# Minibinder design against a VapC family toxin

The target was a type II toxin-antitoxin system VapC family toxin from Halobacteria.

Target sequence: MNCLDSSYLIDYLEAHDGAKGWLESNEEQPLATTTVALYETYRGILWSGSSMTMDGVFETFNWAIVLPFDEAAAREAALIQRELRENGTPVGTPDVMIGAITRSVDSTVVTRDSDFDYIPNLSVENY

Starting minibinder: MTELEILLEILKILQEEIFEIAEYYQQGDPDGKEIFEELLEAYAIVQKAYRKAIRNGGWEGFFRR

Computed backbone of the complex, before any changes:
């Protein structure tokens, strides 16, 4: 399963060719996002003064699996934070939470953010 | 009910089942893993069909060409 992070969602909404091309080339795989990535996208559009609405964002991706930050993900996030502390490689909390959700279901994060590469045992795909 | 509405409803039903099976998978049930992966494959098929339907304005738009 390929899990779209907030950087992907934003690039897709802005019609970036890389994001659109990636999606067209990856339609054979189950595609997901997270409630955390949606939160970051909603926050970004509200702070930027964009004409895009939160309903518009949700409708654009209404076909995706929306993975919640559940109890299993909370455990995984705590483990990731300890691992990052041990390695001296801090990562922002939203990215840790997205990585935790994705790792808890043995899936791949789709992103252009290199911070996900610091999360141990997480599959990462760039676009 | 339109084609798009039907496909979205199927996606919602599949997603609910995927989340229920994920609990068994996370508990280490070997049958849970197999069913989880099968439901994800089914989801991908319907998801792709929905996205094709959006691009073509639904099946009616596709067949009107």
């Amino acid at each position: 399963m390929n899990c779209l992070d907030s950087s992907y969602l934003i690039d897709y909404l802005e019609a970036h060719d890389g994001a659109k091309g990636w999606l067209e080339s990856n339609e054979e795989q189950p595609l997901a996002t997270t409630t955390v990535a949606l939160y970051e996208t909603y926050r970004g559009i509200l702070w930027s003064g964009s004409s895009m609405t939160m309903d518009g964002v949700f409708e654009t991706f209404n076909w995706a699996i929306v993975l919640p930050f559940d109890e299993a993900a909370a455990r995984e996030a705590a483990l990731i934070q300890r691992e990052l502390r041990e390695n001296g490689t801090p990562v922002g909390t939203p990215d840790v939470m997205i990585g935790a959700i994705t790792r808890s279901v043995d899936s791949t994060v789709v992103t252009r953010d290199s911070d996900f590469d610091y999360i141990p045992n997480l599959s990462v795909e760039n676009y | 009910m339109t084609e798009l509405e039907i496909l979205l409803e199927i996606l919602k039903i599949l997603q609910e089942e995927i989340f229920e099976i994920a609990e068994y998978y996370q508990q280490g049930d070997p049958d849970g893993k197999e069913i989880f992966e099968e439901l994800l494959e089914a989801y991908a098929i319907v998801q792709k069909a929905y996205r094709k339907a959006i691009r073509n304005g639904g099946w009616e738009g596709f067949f009107r060409r």

All structures and binding outcomes described here were computed rather than measured.

## Round 1: L40I

Binder Leu40, on helix 2, rested against target Met1 and Pro30. With isoleucine in its place, the modelled interface deteriorated. Ile40 kept both partners, while binder Tyr43 gained contact with target Ala64 and binder Phe19 lost target Leu67. Branching closer to the backbone may have shifted how the helices sat.

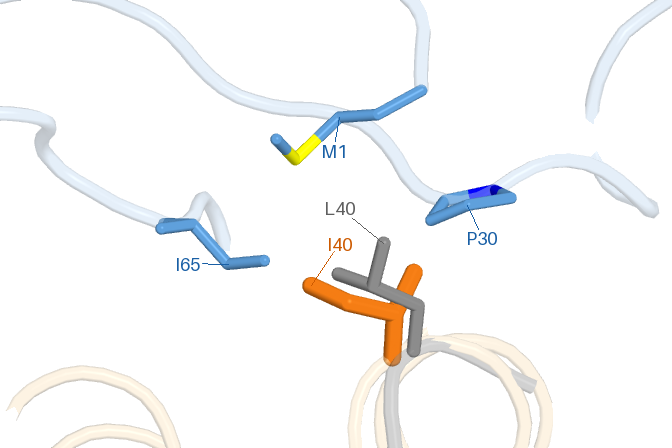
L40I beside target Met1, Pro30 and Ile65, with the old side chain gray, the new one orange and target residues blue. These views use one predicted model apiece and draw its polar contacts as dashes; some don't hold up in repeat predictions, and the text doesn't count them.

## Round 2: F19Y

This mutation added a hydroxyl to binder Phe19, which reached from helix 1 to target Ile65, Leu67 and Pro68. The prediction was essentially unchanged, and phenylalanine stayed. Tyr19 instead touched target Val66 and hydrogen-bonded to its backbone, perhaps offsetting the lost nonpolar contacts.

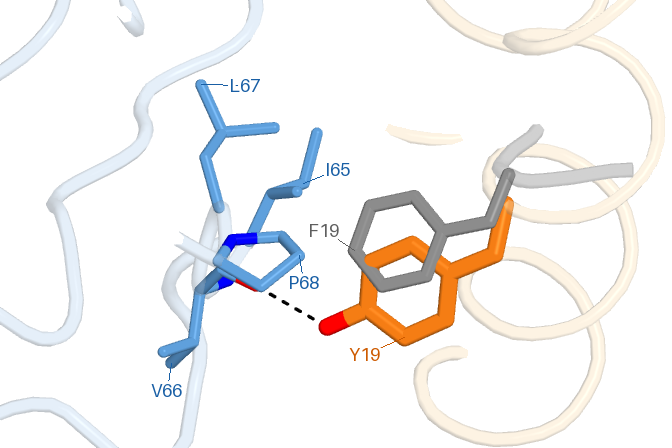
F19Y with target Ile65, Val66, Leu67 and Pro68.

## Round 3: L11Y

Tyrosine replaced binder Leu11, a helix 1 residue lying against target Trp63. The calculation strongly disfavored the change. The binder could not be placed reliably, so its contacts offered no explanation, though a rigid, polar-tipped ring may have been too bulky here.

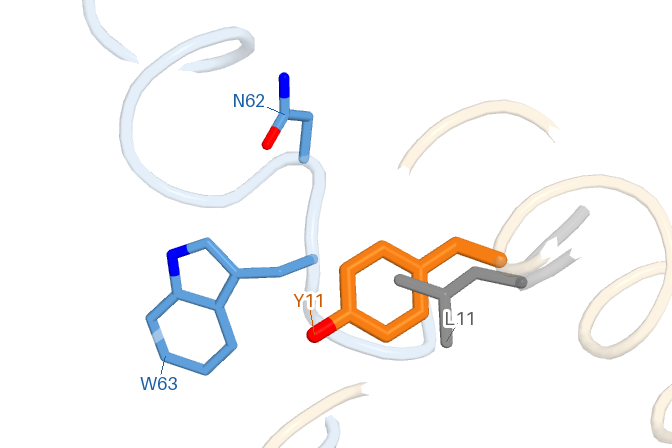
L11Y near target Asn62 and Trp63.

## Round 4: Y50L

Binder Tyr50 met target Trp63 from helix 2. Its leucine variant came out behind the baseline in the prediction. Leu50 still touched the tryptophan, suggesting that the kind of contact mattered: an aromatic ring offers a broader, flatter surface than leucine does.

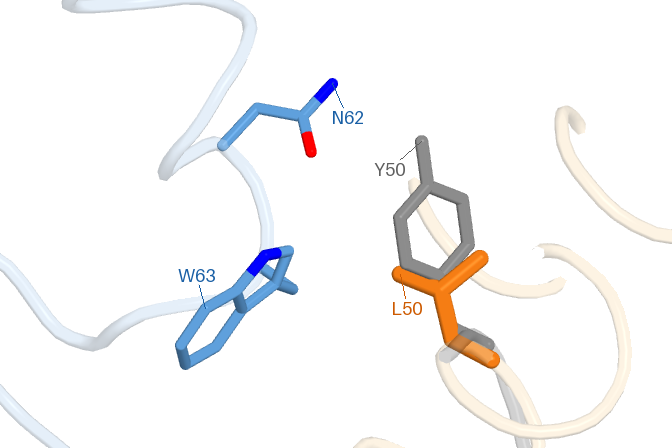
Y50L alongside target Asn62 and Trp63.

## Round 5: L11A

Binder Leu11, which contacted target Trp63, was shortened to alanine. This was expected to reduce affinity. Ala11 made no lasting contact, probably because a methyl group could not span the gap. Among other shifts, binder Arg51 exchanged its salt bridge with target Glu27 for a hydrogen bond to that residue's backbone.

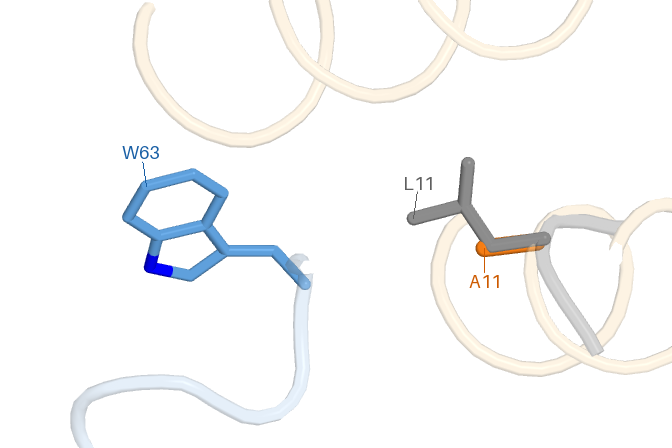
L11A next to target Trp63.

## Round 6: Q15R

On helix 1, binder Gln15 touched target Ile65 and hydrogen-bonded to the backbone of target Val66. Arginine here was disfavored by the calculation. It stayed against Ile65 but bonded to the backbone of target Asn62 instead, and binder Phe19 lost target Leu67 and Pro68. Redirecting the hydrogen bond may have loosened the neighboring packing.

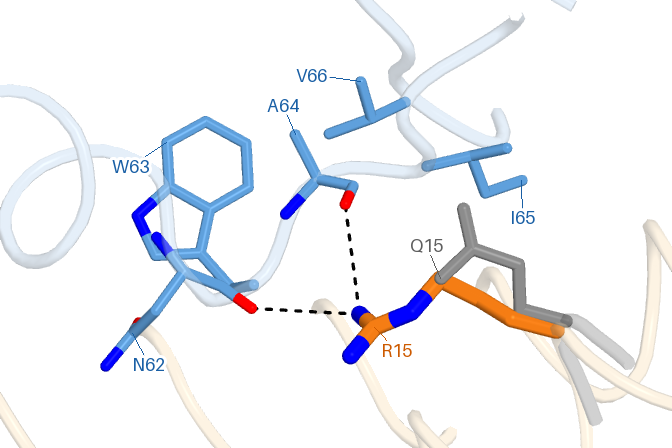
Q15R with the target segment from Asn62 to Val66.

## Round 7: L11M

Methionine took the place of binder Leu11 beside target Trp63. The variant came out level with the baseline in the prediction and was not adopted. Met11 preserved the tryptophan contact. Taken with the alanine and tyrosine results, this suggested a preference for a medium-sized nonpolar side chain.

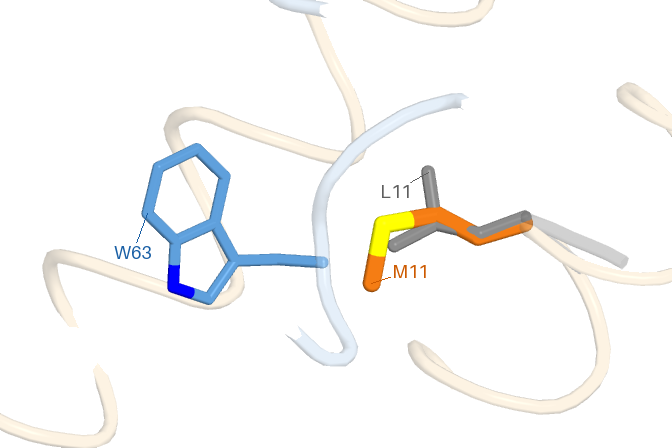
L11M beside target Trp63.

## Round 8: L40W

Binder Leu40, in contact with target Met1 and Pro30, became tryptophan. The design fell far behind in the prediction. No dependable binding arrangement emerged, so crowding by the large indole ring was only a plausible guess at the cause.

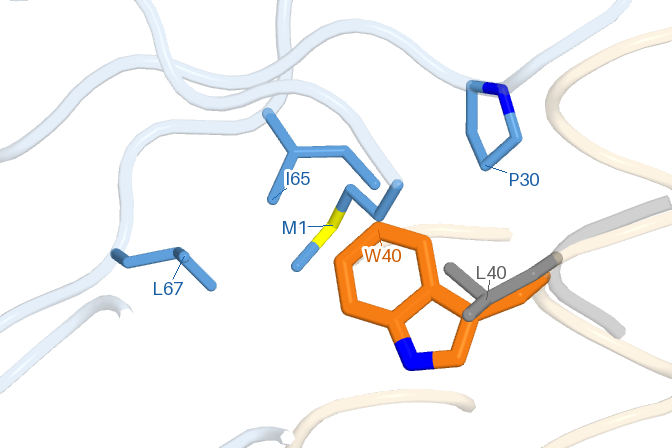
L40W among target Met1, Pro30, Ile65 and Leu67.

## Round 9: Q15M

Methionine replaced binder Gln15, which lay against target Ile65 and bonded to the backbone of target Val66. The modelled interface deteriorated. Met15 retained the Ile65 contact without the hydrogen bond, and binder Phe19 lost target Leu67. Both replacements for glutamine had given up the Val66 bond, suggesting that the amide helped align helix 1 with the target strand.

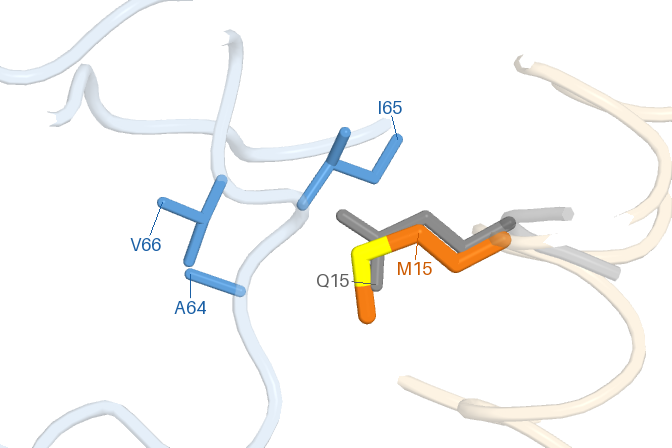
Q15M with target Ala64, Ile65 and Val66.

## Round 10: Q47R

From helix 2, binder Gln47 touched target Leu31 and Trp63 and hydrogen-bonded to the backbone of each. Mutation to arginine was expected to reduce affinity sharply. The model gave no trustworthy placement from which to read contacts. Glutamine's amide both donates and accepts hydrogen bonds, whereas arginine's longer side chain only donates, which may have ruled out the original pairing.

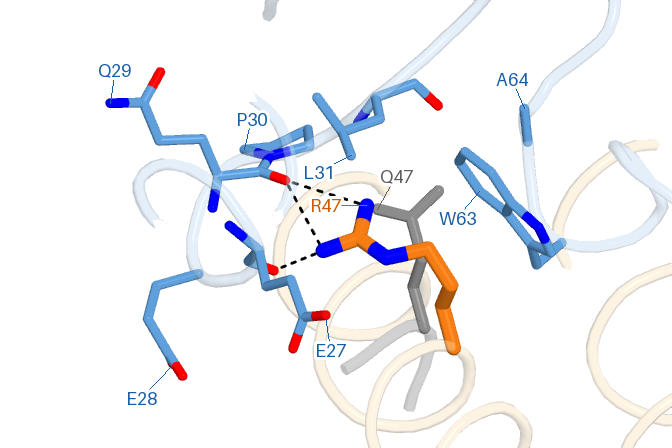
Q47R amid target Glu27 through Leu31, Trp63 and Ala64.

## Round 11: L40F

Phenylalanine was substituted for binder Leu40, the neighbor of target Met1 and Pro30. The modelled interface deteriorated greatly. Phe40 kept those partners and also reached target Ile65, so lost contacts did not explain the result. With isoleucine and tryptophan also disfavored, the site appeared to suit leucine's particular size and shape.

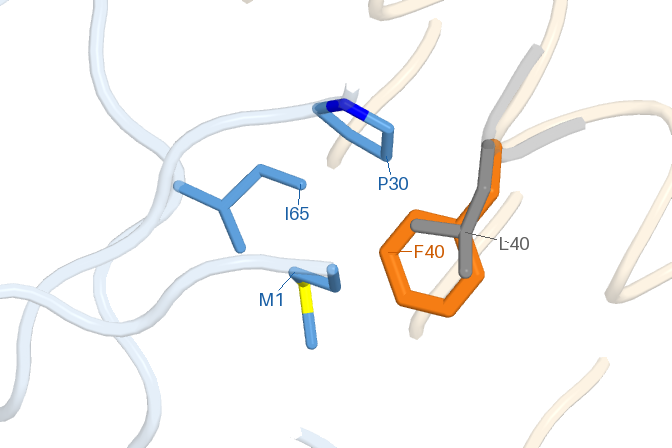
L40F near target Met1, Pro30 and Ile65.

## Round 12: R51L

Binder Arg51, on helix 2, lay against target Leu23, Glu27 and Trp63 and formed a salt bridge with Glu27. Its replacement by leucine came out ahead in the prediction and became the new baseline.

Leu51 touched the same residues without the salt bridge, and binder Arg55 gained contact with target Glu24. A compact hydrocarbon side chain probably suited the nonpolar surfaces of target Leu23 and Trp63 well enough to outweigh the lost charge pair.

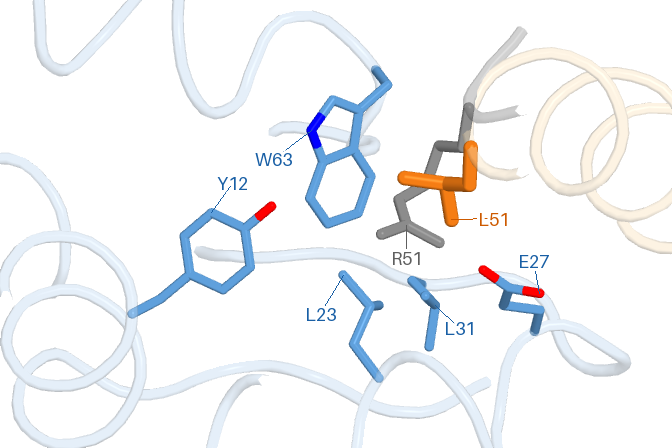
R51L with target Tyr12, Leu23, Glu27, Leu31 and Trp63.

## Round 13: F63Y

Binder Phe63, in the C-terminal loop, had no stable contact with the target. The calculation was indifferent to tyrosine there, and the R51L baseline stood. Tyr63 did not engage the target either, which likely explained why the hydroxyl mattered so little.

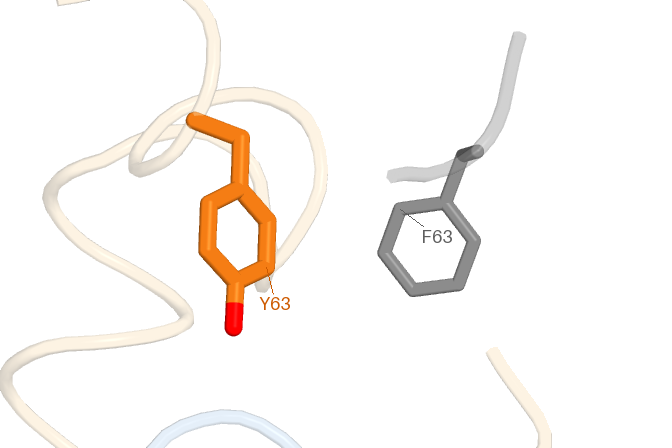
F63Y, with the old binder overlaid on the new pose and no target residue near enough to draw.

## Round 14: Y43I

Binder Tyr43, on helix 2, leaned on target Ile65 and, in this baseline, hydrogen-bonded to the target backbone at Trp63 and Ile65. Isoleucine at this position was expected to reduce affinity. Ile43 still touched Ile65 but had no hydroxyl, and the missing hydrogen bonds were the likely cost.

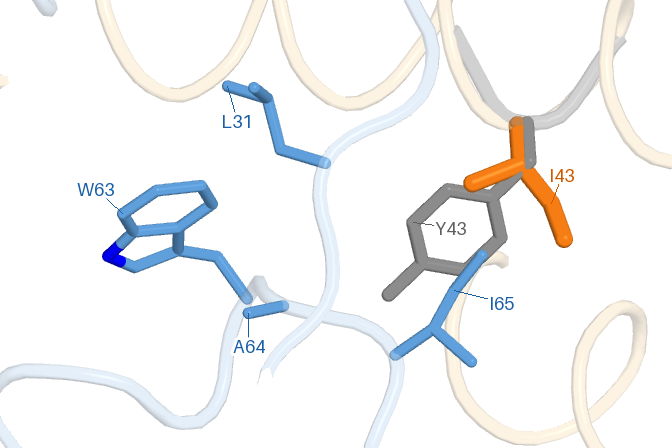
Y43I beside target Leu31, Trp63, Ala64 and Ile65.

## Round 15: F62L

At the end of helix 2, binder Phe62 lacked a consistent target partner. Changing it to leucine left predicted affinity about the same, so the baseline was retained. Leu62 also found no partner, consistent with a position outside the interface.

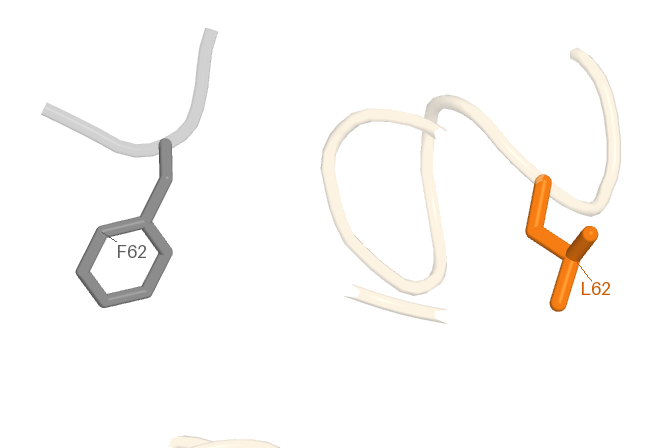
F62L, with the old binder superimposed on the new pose and no target residue within drawing range.

## Round 16: F36L

Leucine replaced binder Phe36, which touched target Val105 from helix 2. The calculation neither favored nor disfavored the mutation, and it was not kept. Leu36 lost that contact, and binder Phe19, Tyr25 and Gln26 lost their respective interactions with target Pro68, Asp106 and Ala72. The contacts did not explain why these losses were tolerated.

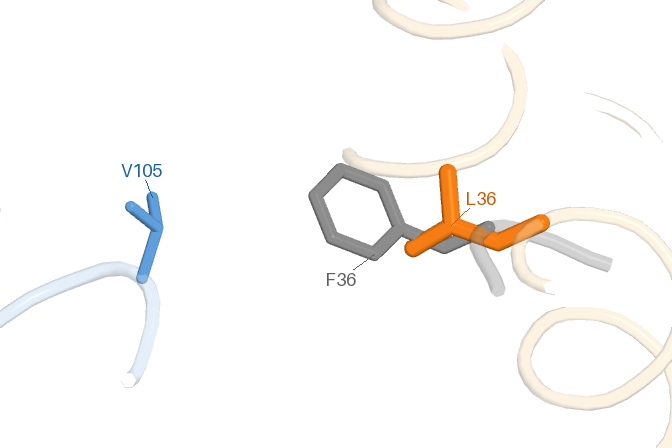
F36L next to target Val105.

## Round 17: A22Q

Binder Ala22, on helix 1, made no persistent contact with the target. When it became glutamine, the modelled interface improved, and the mutation joined R51L in the baseline.

Gln22 hydrogen-bonded to target Asp70 and rested against target Val105. Nearby, binder Tyr25 gained packing against target Asp106, while binder Gln26 bonded to target Ser104 and touched Val105. The longer side chain probably bridged a gap, offering an amide to the carboxylate and helping its neighbors settle.

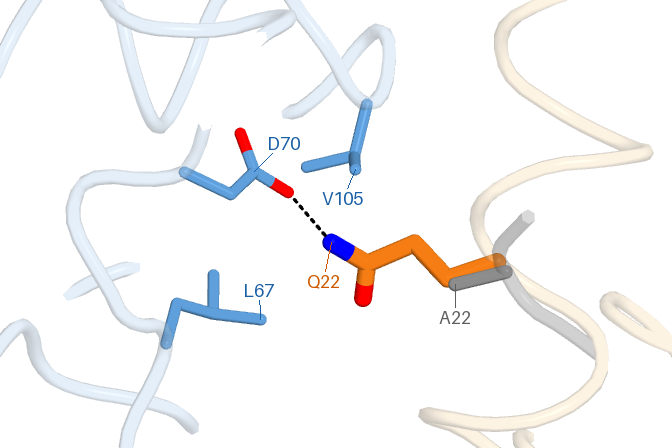
A22Q with target Leu67, Asp70 and Val105.

## Round 18: R65Q

The binder's C-terminal residue, Arg65, had no regular partner on the target. A glutamine variant roughly tied with the baseline in the prediction and was set aside. Gln65 was likewise unengaged, suggesting that the charge on this side chain contributed little.

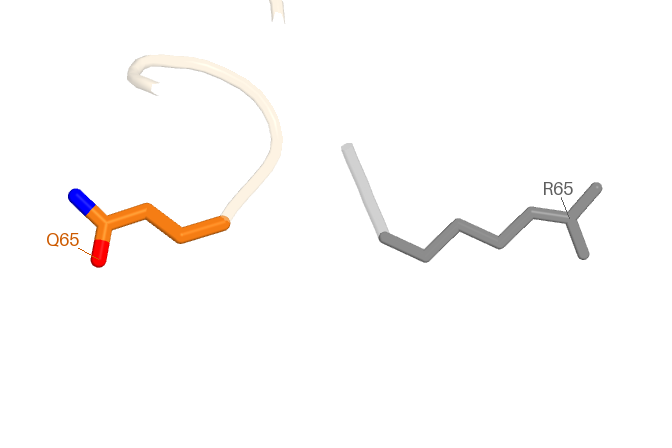
R65Q, with the old binder aligned to the new pose and no target residue close enough to show.

## Round 19: F62L

Binder Phe62, still without a lasting target contact, was again changed to leucine, now alongside A22Q. Expected affinity hardly moved, and phenylalanine remained. Leu62 did not engage the target. Binder Tyr43 lost its hydrogen bond to the backbone of target Ile65, apparently at little cost.

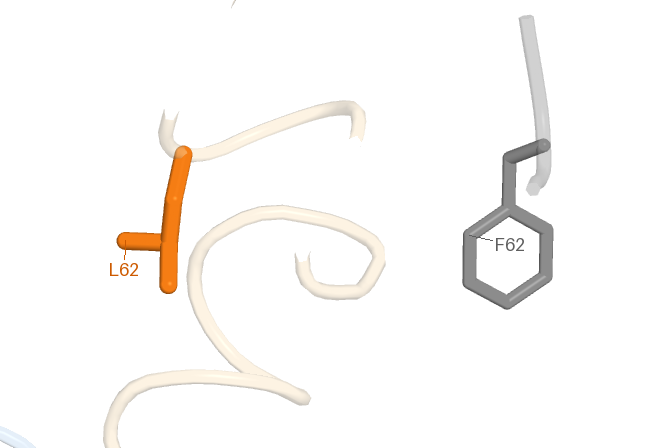
F62L, with the old binder laid over the new pose and the target too distant to draw.

## The final design and its lessons

The best design, A22Q/R51L, came out far ahead of the start in the prediction, and its interface was modelled with confidence.

Final sequence: MTELEILLEILKILQEEIFEIQEYYQQGDPDGKEIFEELLEAYAIVQKAYLKAIRNGGWEGFFRR

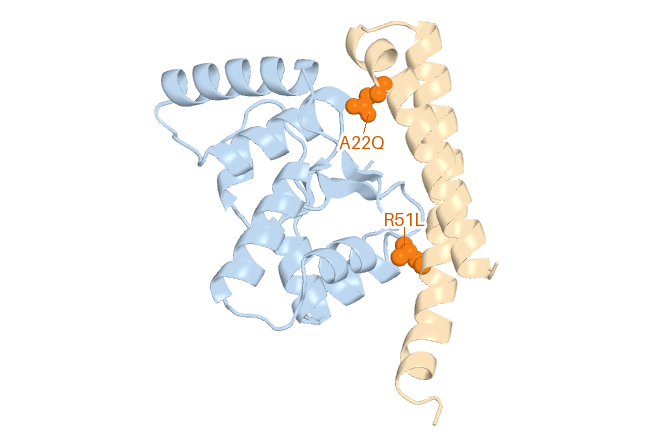
The final complex, with the target pale blue, the binder pale orange and the A22Q/R51L side chains as orange spheres.

The predictions favored nonpolar cover around target Trp63: leucine or methionine at binder position 11, tyrosine over leucine at 50, and leucine over arginine at 51. Against target Met1 and Pro30, they preferred leucine at binder position 40 to every alternative tried.

They also favored well-placed polar groups. Binder Gln15, Tyr43 and Gln47 hydrogen-bonded to the target backbone, and binder Gln22 extended the interface to target Asp70. Binder position 19 accepted phenylalanine or tyrosine, while the mutations at 36, 62, 63 and 65 made little difference.

The binder changes to avoid, according to the calculation, were aromatic bulk at 11 or 40, alanine at 11, isoleucine at 40, and replacing the backbone-bonding side chains, whether with arginine at 15 or 47 or with nonpolar residues at 15 or 43.